The target was a bacterial transposase IS200-like domain-containing protein.

Target sequence: MRESWPHAPPHYFTPHGTCIITAATLHRAPLFGSGAKLDLLRDTTFELARNYALTLQAWAFFSNHYHLVVSFENTAKAHRDLVRHLHRELAIRLNRIDDTPGRRVMYEFWDTRLTFEKSWLARLNYVHQNAVKHGSVRVANQYAWCSAAWFESNARSGFVKSVYSFKTDRIKVPDDFRAGRDNSPGSKKRCEDASQS

Starting minibinder: RRFSEMDDEDFERFDREYARYRRRMRARGYDDEDAIFREFQREFFRRVIPEYAEADDEDGYGEDMYRYNDDDDDDDDPEIVYRPRRR

Co-folded model of the target and the binder:
């Protein structure tokens, strides 16, 4: 497992070159359900972002979805090409580990261009705090597969606190993928519709 | 003028002034850290980036939502989810 911690946090906003990206596994299946698989998701993402010259400003990786805030130099399809390449590579690597050739891993993604400062700052906070929203940790910097600890260590304290002051509960981001509550939009099931307890 | 235009000196000043303000409020018996910070932040931004502080924070922070499929479906439908009326 390769380590790619050297991503420095950028602290600037370019309204024509900053997006939030959300993607989820098919059927919200918790396919990245171990630390090693979450490392795979994170490290593959870092590798490809670097290859596409995209800058990550925030990230959160979970067993069945992820969120990214990315900056790019061009408005071309570079971030879309990143996502498609990432999803192919994740399927190859994860299916090899699980011995499930041909399994579809990722399903689709959403992309929102961030055009003004409060939308950008709120989405940064949303992504940094997403593990708290999902109940994975009580404090965001305790979740190893998100950017909160990195952000807090590498940005000015006032910037961090300002970002963290934004409300995150009304932001329009697809995010109802959580375990214990299956919220697939197409055929909504109540939580624990699984055939087991 | 804009939050993203604050430079290192602005944030150094922010951090220094907040530390002094926080100590003062703590000495007066205030212990709600979030409330102390939000009050300071609001006052600081009124002075440094008043347009940001003056704007009502509407819940939701609406943006154009572009939806993309990983399929080769080309160039249609990516921005169907949400479209701003005021262009």
């Amino acid at each position: 497992m390769r380590e790619s911690w050297p991503h420095a946090p950028p602290h600037y906003f370019t309204p024509h070159g900053t997006c939030i990206i959300t993607a989820a596994t098919l059927h919200r299946a918790p396919l990245f359900g171990s630390g090693a698989k979450l490392d795979l998701l994170r490290d593959t993402t870092f590798e490809l972002a670097r290859n596409y010259a995209l800058t990550l400003q925030a990230w959160a990786f979970f067993s069945n979805h992820y969120h990214l805030v990315v900056s790019f130099e061009n408005t071309a399809k570079a971030h879309r090409d990143l996502v498609r390449h990432l999803h192919r590579e994740l399927a190859i690597r994860l299916n090899r580990i699980d011995d499930t050739p041909g399994r579809r891993v990722m399903y689709e993604f959403w992309d929102t261009r961030l055009t003004f400062e409060k939308s950008w700052l709120a989405r940064l906070n949303y992504v940094h705090q997403n593990a708290v929203k999902h109940g994975s940790v009580r404090v965001a910097n305790q979740y190893a597969w998100c950017s909160a600890a990195w952000f807090e260590s590498n940005a000015r304290s006032g910037f961090v606190k300002s970002v963290y002051s934004f409300k995150t509960d009304r932001i329009k981001v697809p995010d109802d993928f959580r375990a214990g509550r299956d919220n697939s939009p197409g055929s909504k099931k109540r939580c624990e519709d699984a055939s087991q307890s | 003028r804009r939050f993203s235009e604050m430079d290192d000196e602005d944030f150094e000043r922010f951090d220094r002034e907040y530390a002094r303000y926080r100590r003062r409020m703590r000495a007066r018996g205030y212990d709600d850290e979030d409330a102390i910070f939000r009050e300071f932040q609001r006052e600081f931004f009124r002075r440094v980036i008043p347009e940001y502080a003056e704007a009502d924070d509407e819940d939701g922070y609406g943006e154009d939502m572009y939806r993309y499929n990983d399929d080769d479906d080309d160039d249609d439908d990516p921005e169907i989810v949400y479209r701003p009326r005021r262009r």

All structures and changes in binding described here came from computation, not from measurement.

In the first step, binding was evaluated for Glu12→Gln with Glu63→Arg, which were predicted to hurt it badly. The binder's Glu12, in the first helix, had formed a salt bridge with target Arg156, while its loop residue Glu63 had hydrogen-bonded to target Thr115 and Ser119. The variant could not be placed reliably. Glutamine gives up the charge and arginine cannot accept hydrogen bonds as a carboxylate does, so either edit could have been responsible.

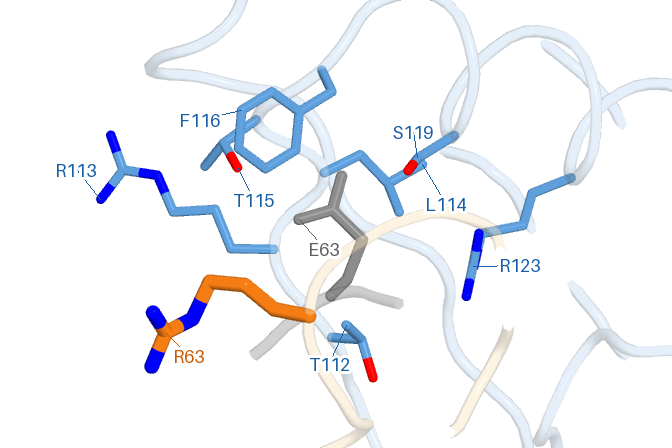
Glu63→Arg beside target Thr115, Phe116 and Ser119, with the old side chain gray, the new one orange and target residues blue. Throughout, dashed lines are the polar contacts of just the one model drawn; the text counts only contacts that most of the models share.

The variant carrying Tyr61→Asn and Met65→Asp was thought to leave the binder far less able to bind. Tyr61, in the fourth helix, had rested against target Lys118, Ser119, Ala122 and Phe166, and the loop residue Met65 against target Pro174. No dependable binding mode emerged, perhaps because small polar groups had replaced two largely nonpolar surfaces.

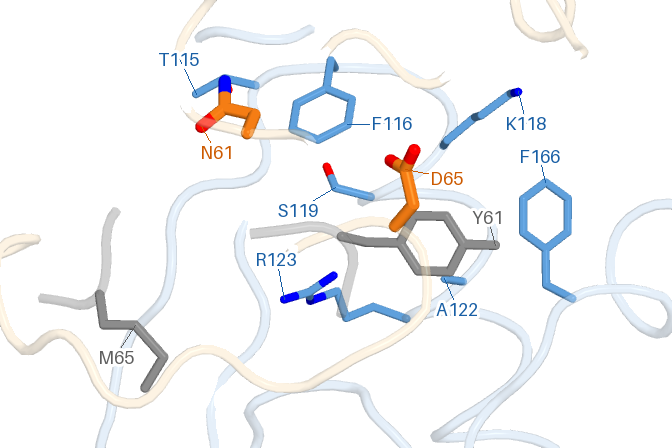
Tyr61→Asn and Met65→Asp, laid onto the earlier pose, with target Lys118, Ala122 and Phe166.

Next came Phe3→Arg with Glu12→Asp, and predicted affinity worsened. Phe3, in the binder's N-terminal loop, had nestled against target Leu121, Phe159 and Ser162, a mostly hydrophobic patch offering little to a charged group. Aspartate at position 12 kept the charge for target Arg156 but shortened its reach. The variant's placement was uncertain, and the two effects could not be separated.

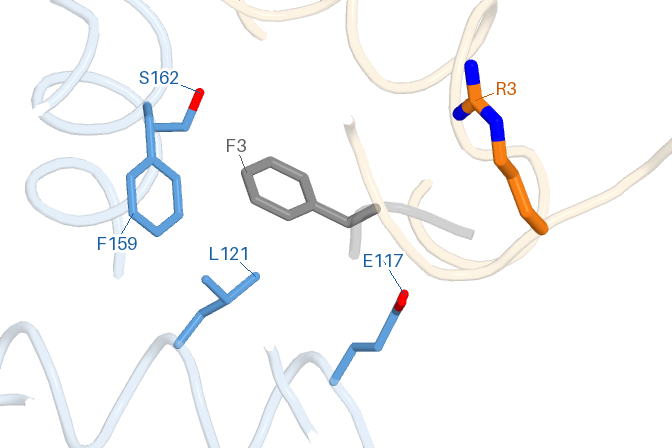
Phe3→Arg, laid onto the earlier pose, with target Leu121, Phe159 and Ser162.

Under Arg2→Lys, Glu5→Lys and Met65→Gly, modelled binding was much worse. In the binder's loops, Arg2 had touched target Glu117, Glu5 had lacked a steady partner, and Met65 had met target Pro174. Glycine removes that last side chain and loosens the backbone, a possible cost, though no trustworthy complex was available to confirm it.

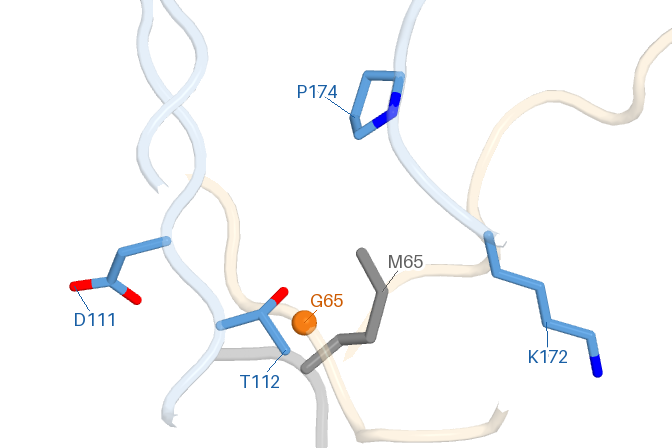
Met65→Gly near target Lys172 and Pro174.

Tyr61→Phe with Tyr68→Leu was evaluated next and was computed to hurt binding severely. Tyr61 lost only its hydroxyl, whereas Tyr68, on the binder's strand, lost the ring that had lain against target Arg80, Phe109 and Asp111. Leucine may have been a poor substitute for that flat surface, but the variant found no clear placement and neither edit was tested alone.

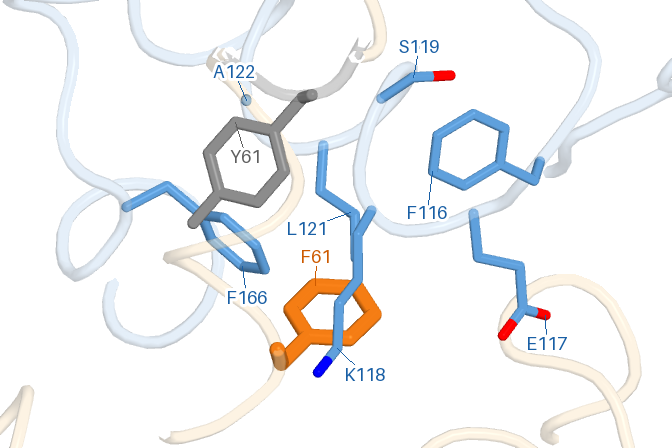
Tyr61→Phe, laid onto the earlier pose, with target Lys118, Ala122 and Phe166.

The Arg2→Trp and Glu63→Lys variant was predicted to be less able to bind. The binder shifted on the target. Trp2 reached beyond target Glu117 to Leu121 and Phe166, but Lys63 held none of the glutamate's contacts, and the binder's Ser4 lost its hydrogen bonds to target Glu117. The added hydrophobic contact apparently did not offset these losses.

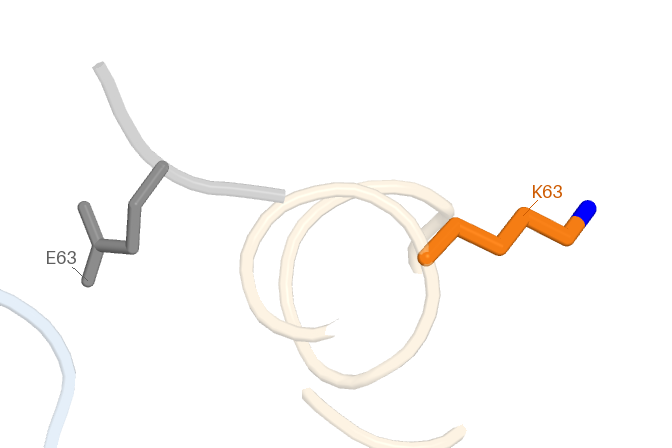
Glu63→Lys, with the old binder laid onto the new pose and no target residue close enough to be drawn.

With Asp59→Glu, Met65→Phe and Tyr68→Asn, expected affinity declined. Asp59, in the fourth helix, had only grazed target Arg170. The other edits put a rigid ring where methionine had met target Pro174 and again removed the ring beside target Phe109. Either might have disturbed the fit, but the modelled complex was too uncertain to say.

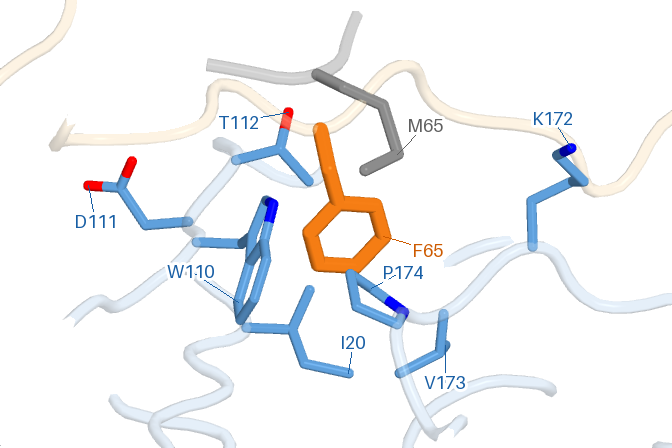
Met65→Phe among target Trp110, Lys172 and Pro174.

Under Glu63→Thr alone, predicted binding was worse, and the binder had no well-defined position. This step isolated position 63, where glutamate had bonded to the backbone and side chain of target Thr115 and to Ser119. A short, neutral hydroxyl probably could not reproduce the carboxylate's network.

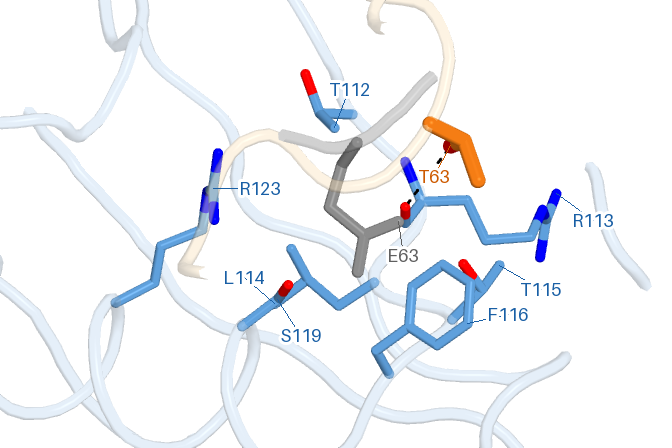
Glu63→Thr beside target Thr115, Phe116 and Ser119.

Binding was evaluated for Glu63→Asp with Asp70→Tyr, which were predicted to help. Asp63 kept the hydrogen bonds to target Thr115, though not the one to Ser119. Tyr70, in the loop after the binder's strand, retained a hydrogen bond to target His87, spread against target Met106, Tyr107 and Phe109, and paired its backbone with Tyr107. Keeping the carboxylate while covering an aromatic patch plausibly outweighed the loss of several contacts made by the binder's Tyr61. Both edits entered the working design.

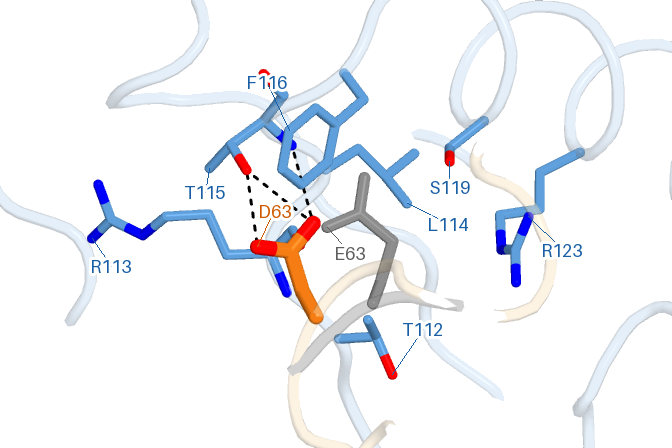
Glu63→Asp beside target Arg113, Thr115 and Phe116.

The Phe3→Arg variant, now made on its own, was thought to leave the binder far less able to bind than the working design. No credible complex was obtained. The likely reason was the exchange of a nonpolar ring for a charge against target Leu121 and Phe159.

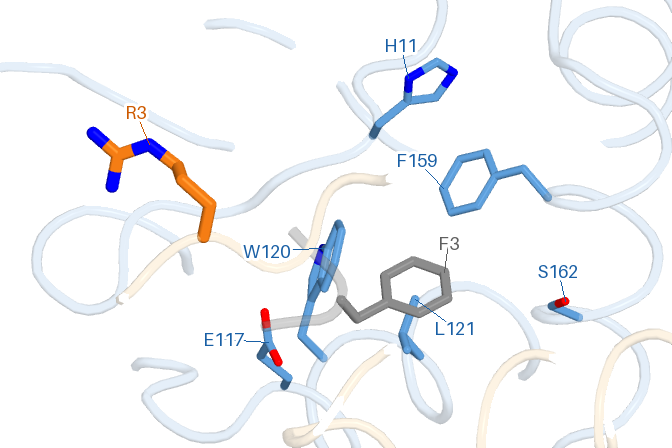
Phe3→Arg, laid onto the earlier pose, with target Trp120, Leu121 and Phe159.

Arg2→Phe with Asp63→Pro followed, and computed affinity fell sharply. The binder lost the arginine next to target Glu117 and the carboxylate bonded to target Thr115. Proline has no hydrogen-bonding side chain and constrains the loop. The variant could not be positioned with confidence, but the result fitted the other losses of an acid at position 63.

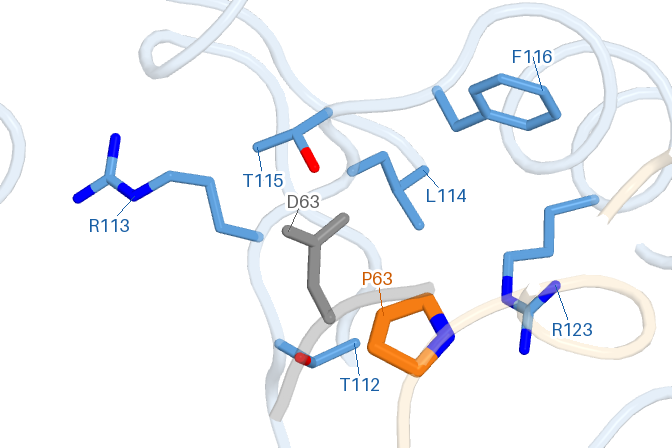
Asp63→Pro beside target Arg113, Thr115 and Phe116.

Under Glu12→Pro, Arg67→Gln and Val81→Leu, modelled binding was far worse. Proline removed the salt bridge to target Arg156 and may have strained the first helix. On the binder's strand, Arg67 had paired with target Glu108 and lain against Trp110, which the loop residue Val81 had merely brushed. The loss of two salt bridges was a plausible cause, with no reliable structure to check it against.

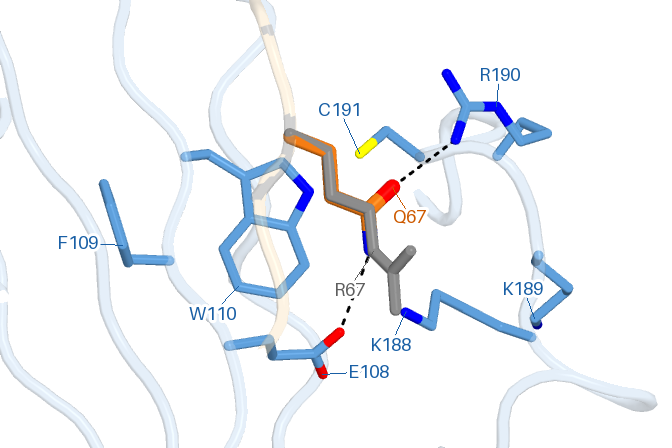
Arg67→Gln near target Glu108 and Trp110.

Phe11→Trp was evaluated alone and was predicted to help binding. In the binder's first helix, Phe11 had contacted target His11, Arg156, Gly158 and Phe159. Tryptophan kept the last three and exchanged His11 for Ser162, while the binder's Tyr52 lost touch with target Leu121. The broader ring may have covered this surface more fully, although the contacts alone did not settle the matter. Trp11 was carried forward.

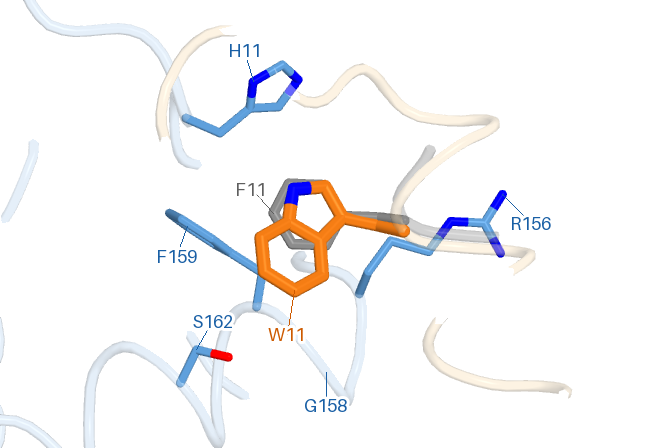
Phe11→Trp among target Arg156, Gly158, Phe159 and Ser162.

The variant with Ala55→Glu, Asp59→Ala and Gly60→Ala was expected to be better able to bind. The loop residue Glu55 kept its backbone hydrogen bond to target Lys118 and now also lay against it. In the fourth helix, Ala59 met target Phe116, and the previously unengaged position 60 touched target Lys118 and bonded through its backbone to Arg123. The binder's Asp63 also gained a hydrogen bond to target Ser119. Alanine favors helices and may have steadied this segment, but credit belonged to the set, and all three edits joined the working design.

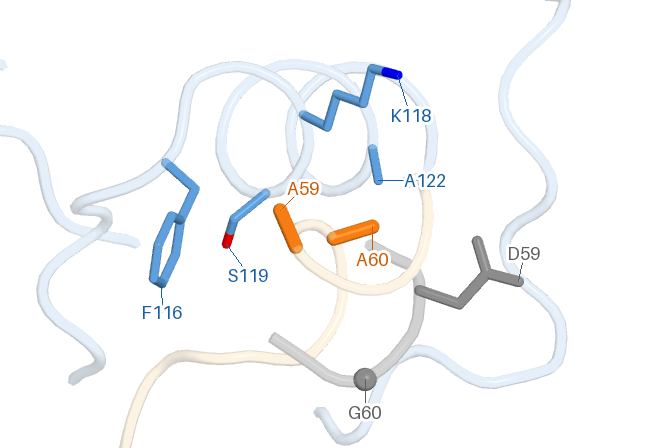
Gly60→Ala and Asp59→Ala, with the old binder laid onto the new pose, near target Phe116, Lys118 and Ser119.

After Met65→Ile, Asn69→Arg and Asp71→Gly, predicted affinity was about the same. Ile65 added target Lys172 to its contacts with Trp110 and Pro174, and Arg69, on the strand, formed a salt bridge with target Glu108. Gly71, however, gave up a salt bridge to target Arg104 and a hydrogen bond to Tyr107, and the binder's Asp75 parted from target Arg84. Gains and losses seemed to cancel, and the edits were set aside.

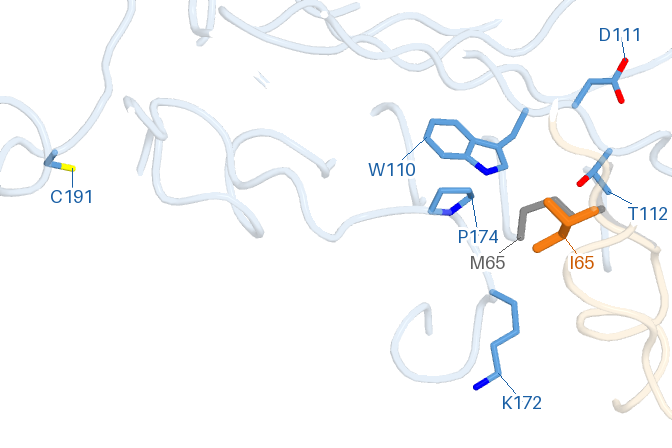
Met65→Ile among target Trp110, Lys172 and Pro174.

Under Phe14→Ala, Asp15→Val and Asn69→Glu, computed binding was much worse. In the first helix, Phe14 had covered target Gly158 and Asp15 had bonded to its backbone, but neither replacement held a steady contact. Glu69 hydrogen-bonded to target Tyr107 yet brought a like charge close to Glu108. The binder shifted, probably from some combination of lost anchoring and repulsion.

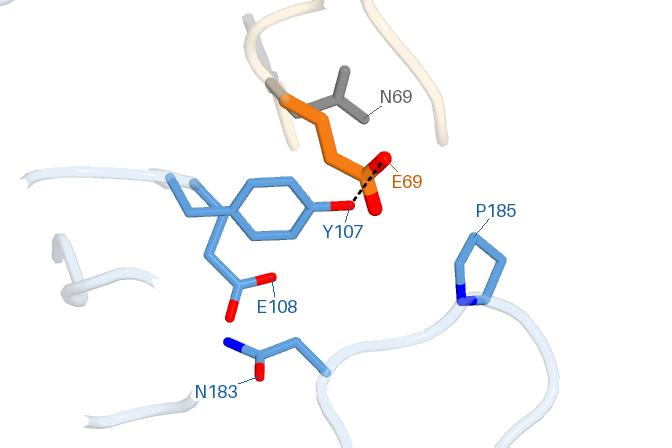
Asn69→Glu near target Tyr107 and Glu108.

Binding was evaluated for Gly62→Gln with Met65→Ile, which were predicted to help. The loop residue Gly62 had scarcely reached target Phe116, whereas glutamine lay against it and made a backbone hydrogen bond to target Arg123. Ile65 again added target Lys172 to Trp110 and Pro174. Both edits plausibly tightened the loop's fit, though neither was isolated, and both were kept.

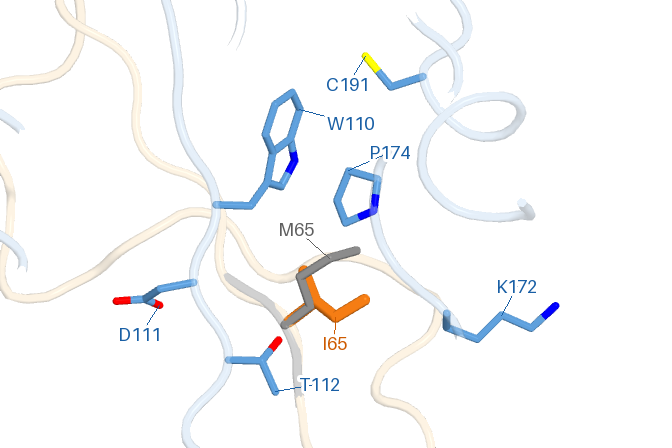
Met65→Ile beside target Trp110, Lys172 and Pro174.

That variant was the best design overall, with a confidently modelled interface and far better predicted binding than the start. It carried Phe11→Trp, Ala55→Glu, Asp59→Ala, Gly60→Ala, Gly62→Gln, Glu63→Asp, Met65→Ile and Asp70→Tyr.

Final sequence: RRFSEMDDEDWERFDREYARYRRRMRARGYDDEDAIFREFQREFFRRVIPEYAEEDDEAAYQDDIYRYNYDDDDDDDPEIVYRPRRR

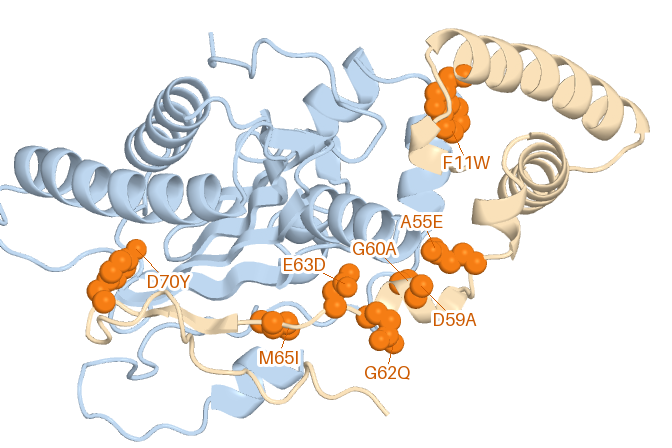
The whole final complex, with the target pale blue, the binder pale orange and side chains that differ from the start as orange spheres.

The predictions favored aromatic residues at binder positions 3 and 11, with phenylalanine against target Leu121 and Phe159 and tryptophan over target Arg156, Gly158 and Phe159. They also favored an acid at position 63, bonded to target Thr115 and Ser119. These three positions had the support of single edits.

Other preferences rested on combined edits. Binder Glu12, Phe14 and Asp15 suited target residues 156 to 158, while Glu55, Ala59, Ala60 and Gln62 fitted around target Phe116, Lys118 and Arg123. An aliphatic residue at 65 suited target Trp110 and Pro174. Binder Tyr66, Tyr68 and Tyr70 paired their backbones with the target strand from Tyr107 to Asp111, with the rings of 68 and 70 against Phe109. Nearby charges were complementary, with binder Arg67 meeting target Glu108 and binder Asp71 meeting target Arg104.

The predictions argued most directly against arginine at binder position 3 and against losing the carboxylate at 63. More tentatively, they disfavored removing the rings at 14 and 68, breaking the salt bridges at 12 and 67, and placing an acid at 69 beside target Glu108.